# A nanobody against potato wound-induced proteinase inhibitor 1

The binder, a 123-residue nanobody, covers a mostly hydrophobic patch on wound-induced proteinase inhibitor 1 from Solanum tuberosum, with exposed backbone groups within it and charged residues around it. Every structure and binding outcome here is computed, and none comes from measurement.

Target sequence: KEFECNGKQRWPELIGVPTKLAKGIIEKENSLITNVQILLNGSPVTMDYRCNRVRLFDNILGDVVQIPRVA

Starting binder: EVQLLESGGGEVQPGGSLRLSCAASGFTISDYSLSWYRQAPGKQREWVSTILPSGRTLYAESVKGRFTISRDNAKNTLYLQMSSLRAEDTAVYYCARNYSDDDEDGELDTLVWGQGTLVTVKP

Numbering is sequential along each chain and follows no antibody scheme. The patch includes target loop residues Arg10, Ile15 to Pro18, Val65 and Ile67, along with helical residues Glu13, Leu21 and Ile25.

## Trial 1: Y99P/G106V

Q: What is your verdict on Y99P/G106V in CDR3: a help, a hindrance, or neither?

A: A predicted help, and both edits are kept. Like the tyrosine before it, binder Pro99 rests against target Ile15 and Ile67, while position 106 still only grazes the target. Several hydrogen bonds rearrange, and binder Arg56 gains a salt bridge to target Glu29. Adding proline and removing glycine may stiffen the loop, but neither edit can be credited alone.

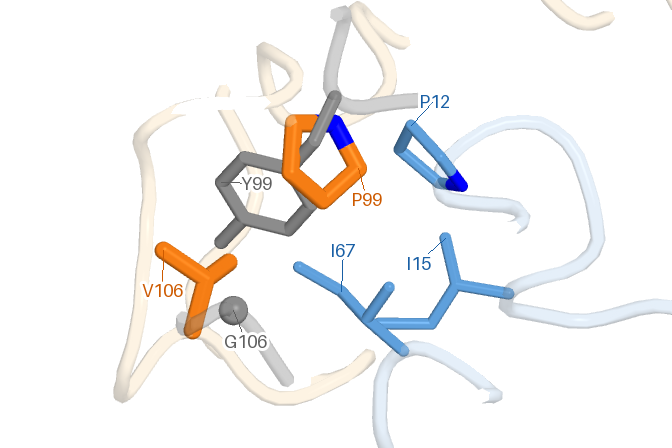
Y99P/G106V beside target Pro12, Ile15 and Ile67, with old side chains gray, new ones orange and target residues blue. Throughout, dashed lines are the polar contacts of just the one model drawn; the text counts only contacts that most of the models share.

## Trial 2: R56L

Q: With R56L in CDR2, is predicted binding stronger or weaker?

A: Neither; it is about equal, and Arg56 stays. Leucine gives up the salt bridge to target Glu29 and finds no lasting contact, while binder Asn98 loses its hydrogen bond to target Pro12. Both interactions appear dispensable.

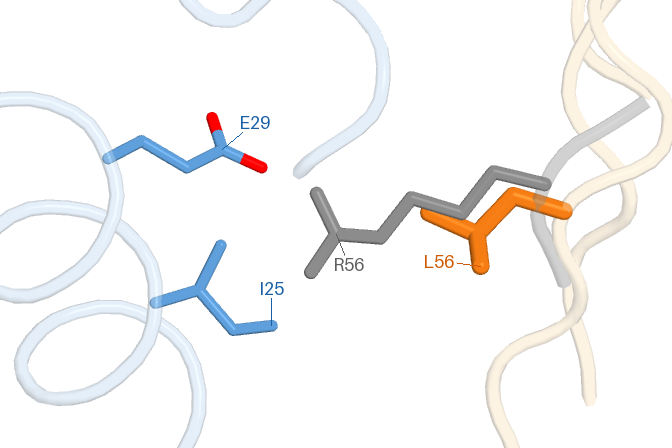
R56L with target Ile25 and Glu29.

## Trial 3: S100G

Q: How does S100G in CDR3 change modelled affinity?

A: It probably leaves it unchanged, so Ser100 stays. The serine only brushes target Pro12 and Ile67, and glycine is similarly peripheral, near Arg10 and Pro12. Binder Ser33 gains a hydrogen bond to the target backbone while Tyr37 loses one, perhaps an even trade.

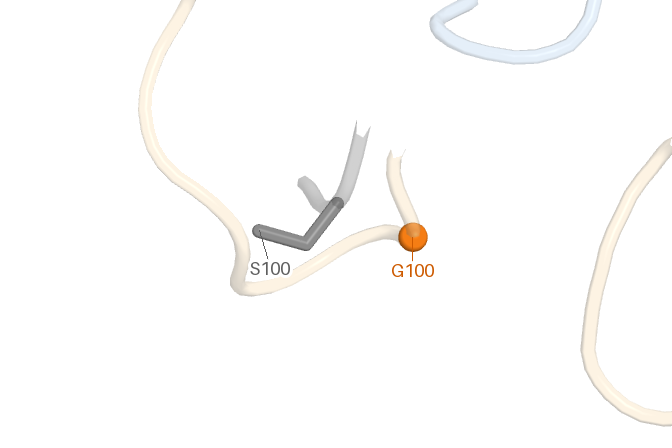
S100G, with no target residue close enough to draw.

## Trial 4: I29F

Q: How would you rate I29F in CDR1 for predicted binding?

A: Beneficial, most likely, and it joins the best design so far. Neither isoleucine nor phenylalanine makes steady contact with the target, so contacts do not explain the gain. The larger ring might support the loop from within the binder.

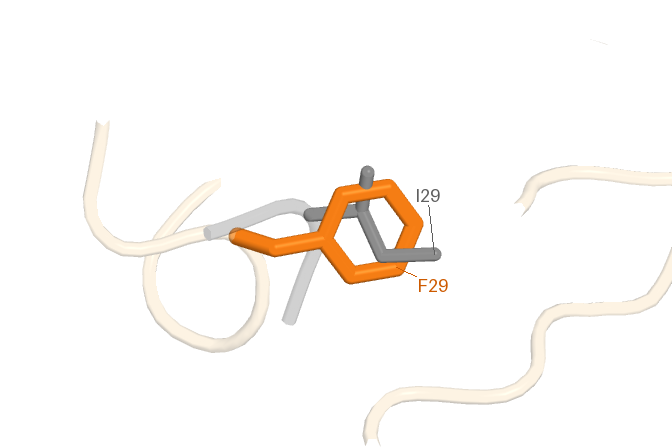
I29F, with no target residue near enough to show.

## Trial 5: R56A/L111N

Q: If we introduce R56A/L111N, in CDR2 and CDR3, should we expect improvement?

A: No, expect a steep decline, and the pair is dropped. Before the edits, binder Arg56 pairs with target Glu29 and binder Leu111 lies against target Ile15; afterwards, the binder cannot be placed reliably. Since R56L tolerates losing the salt bridge, suspicion falls on polar asparagine replacing a hydrophobic contact, though this trial does not isolate it.

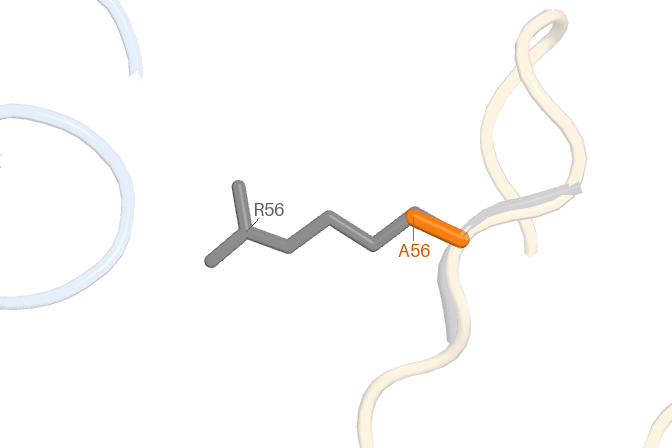
R56A, with the old binder overlaid on the new pose and no target residue within drawing range.

## Trial 6: T50R

Q: With T50R in CDR2, is the binder predicted to hold on as well as before?

A: No, far less well, so Thr50 stays. The small threonine just reaches target Glu13. Arginine might seem a good partner for that acid, but it yields no dependable model of the complex, possibly because the long side chain lacks room.

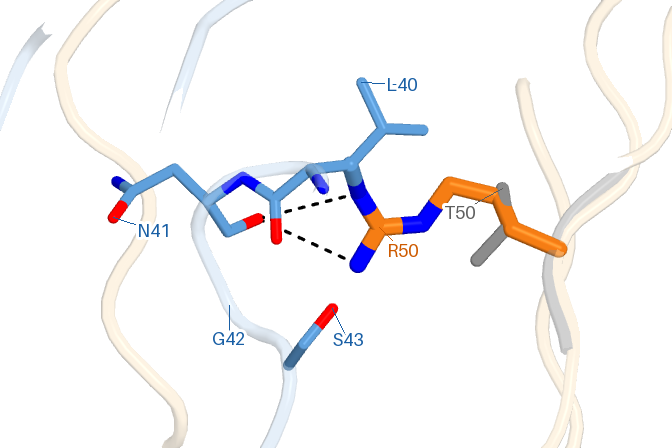
T50R, with the old binder overlaid on the new pose, near target Leu40, Asn41, Gly42 and Ser43.

## Trial 7: R56W/D105E

Q: Is R56W/D105E, in CDR2 and CDR3, a help, a hindrance, or neither?

A: A large predicted hindrance, and neither edit is kept. In the best design so far, binder Arg56 bridges to target Glu29, while binder Asp105 has no steady partner. The variant's placement is too uncertain to read contacts. As leucine is tolerated at 56, tryptophan's bulk or the longer acid at 105 is a likelier cause than the missing charge.

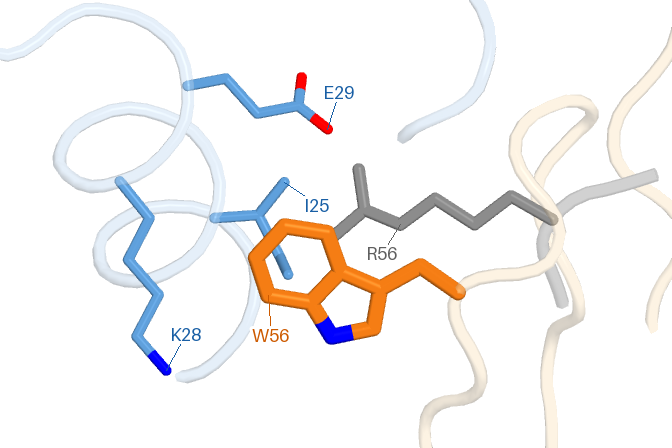
R56W with target Ile25, Lys28 and Glu29.

## Trial 8: P99W

Q: Which word fits modelled binding after P99W in CDR3: stronger or weaker?

A: Weaker, by a wide margin, so Pro99 stays. Proline nestles against target Pro12, Ile15 and Ile67, whereas tryptophan gives no trustworthy arrangement. The starting tyrosine does fit here, so the trouble may be tryptophan's greater size together with the loss of proline's rigidity.

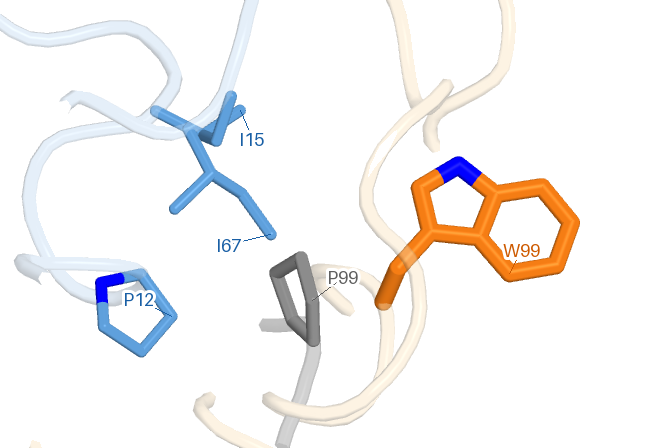
P99W with target Pro12, Ile15 and Ile67.

## Trial 9: N98K

Q: What does N98K in CDR3 do to computed affinity?

A: It probably lowers it, and Asn98 stays. Asparagine hydrogen-bonds to the backbone of target Pro12 and Glu13; lysine bonds to that of Glu13 and Ile15. Binder Tyr37 shifts its hydrogen bond from target Ile15 to Gly16, and binder Trp47 loses touch with that glycine. A short, neutral amide seems to suit this stretch better than a long, charged chain.

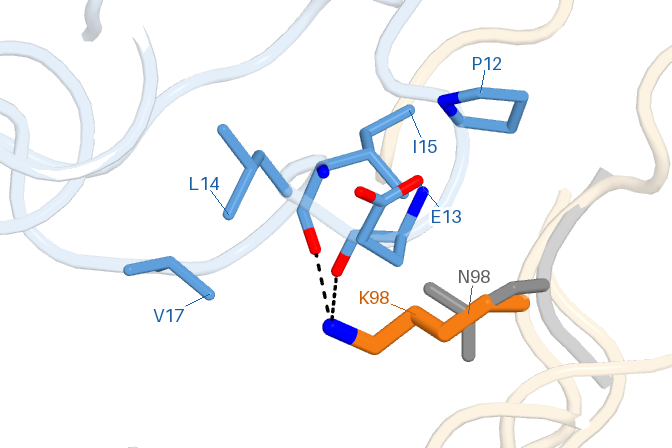
N98K with target Pro12, Glu13, Leu14, Ile15 and Val17.

## Trial 10: E107T

Q: How does E107T in CDR3 rate for predicted binding?

A: Beneficial, most likely, and it is carried forward. Glutamate leans on target Gln66, while threonine only skims Ile15, Val65 and Gln66. Lighter contact does not itself explain the gain, but shedding a charge beside hydrophobic surface may help.

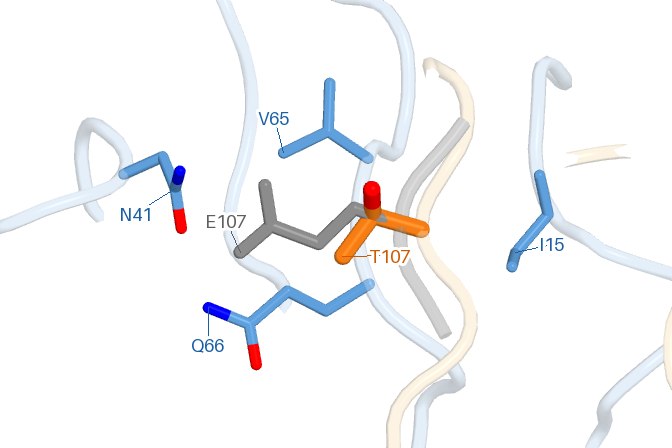
E107T with target Ile15, Asn41, Val65 and Gln66.

## Trial 11: L111R

Q: Should we expect L111R in CDR3 to improve the binder?

A: No, expect a large decline, so Leu111 stays. Leucine covers target Ile15, and with arginine no convincing complex emerges. A charged group is presumably a poor partner for that nonpolar side chain.

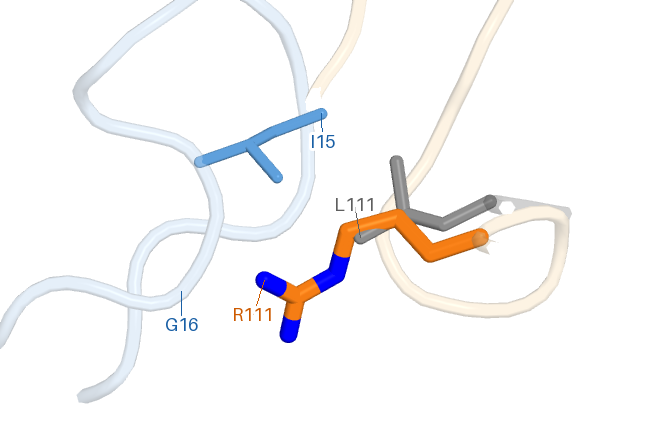
L111R with target Ile15 and Gly16.

## Trial 12: T107I/L108F

Q: With T107I/L108F in CDR3, does the modelled binder hold on as well as before?

A: No, it is predicted to hold much less well, and both edits are discarded. Position 107 remains peripheral. Binder Phe108 keeps leucine's contacts with target Ile15, Gly16 and Val65, including the backbone hydrogen bond to Val65. Elsewhere, binder Ser33, Trp47 and Asn98 lose contacts with target Glu13, Gly16 and Pro12, respectively. Added bulk may shift the binder, but either edit could be responsible.

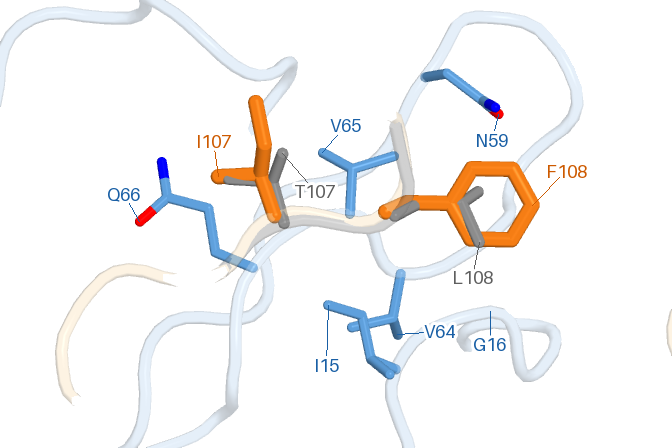
T107I/L108F with target Ile15, Gly16, Asn59, Val64, Val65 and Gln66.

## Trial 13: L58M

Q: What is your verdict on L58M in CDR2: a help, a hindrance, or neither?

A: A predicted hindrance, so Leu58 stays. Leucine sits against target Ile25, and methionine keeps that contact while also reaching Glu13 and Leu14. The wider reach does not explain the decline; ordering a more flexible side chain may carry a cost.

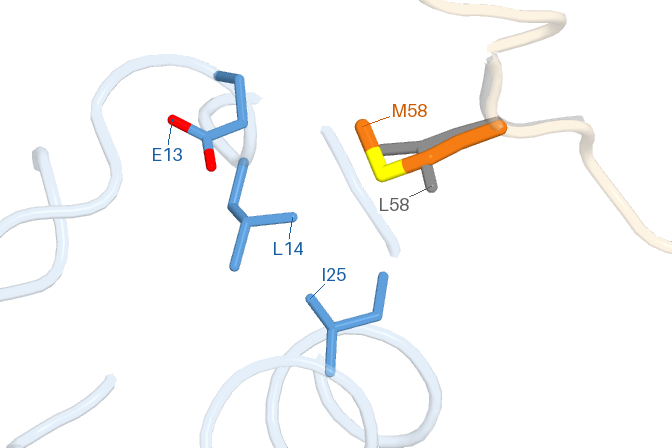
L58M with target Glu13, Leu14 and Ile25.

## Trial 14: L111A

Q: Is predicted binding stronger or weaker with L111A in CDR3?

A: Much weaker, and Leu111 stays. Alanine removes most of the side chain that meets target Ile15, and the binder's position becomes uncertain. Together with the arginine and asparagine variants, this suggests that the site needs both nonpolar character and sufficient size.

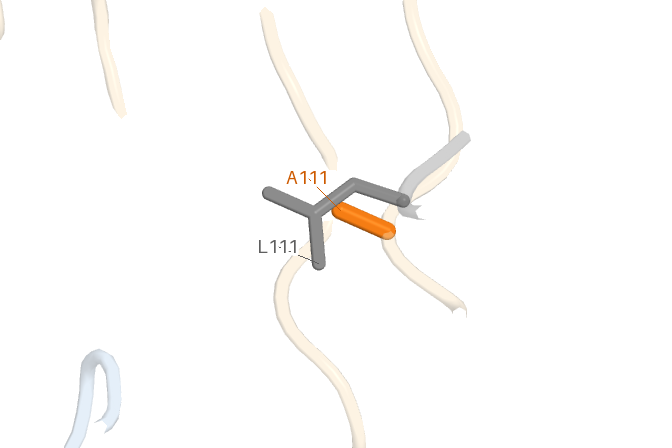
L111A, with the old binder overlaid on the new pose and no target residue close enough to draw.

## What this target wants

The best design overall carries I29F/Y99P/G106V/E107T. It is predicted to bind far better than the start, with moderate confidence in the modelled interface.

Final binder: EVQLLESGGGEVQPGGSLRLSCAASGFTFSDYSLSWYRQAPGKQREWVSTILPSGRTLYAESVKGRFTISRDNAKNTLYLQMSSLRAEDTAVYYCARNPSDDDEDVTLDTLVWGQGTLVTVKP

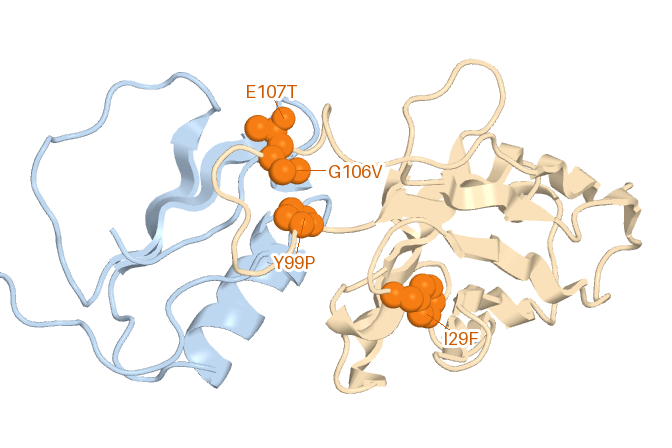
The final complex, with the target pale blue, the binder pale orange and side chains that differ from the start as orange spheres.

The predictions favor nonpolar cover for target Ile15, supplied by binder Pro99, Leu108 and Leu111, with Leu108 also pairing backbone to backbone with target Val65. Binder Trp47 extends that cover over target Gly16 to Pro18 and Leu21, and binder Leu58 meets target Ile25. Binder Tyr37 and Asn98 offer neutral hydrogen-bond donors to the target backbone, while the acidic stretch of CDR3 engages target Arg10.

On the binder, the models also favor phenylalanine at 29 and threonine at 107, and tolerate leucine at 56 or glycine at 100. They disfavor shrinking or charging Leu111, long positive side chains at 50 or 98, tryptophan at 99 and methionine at 58, as well as the bulkier pairs R56W/D105E and T107I/L108F.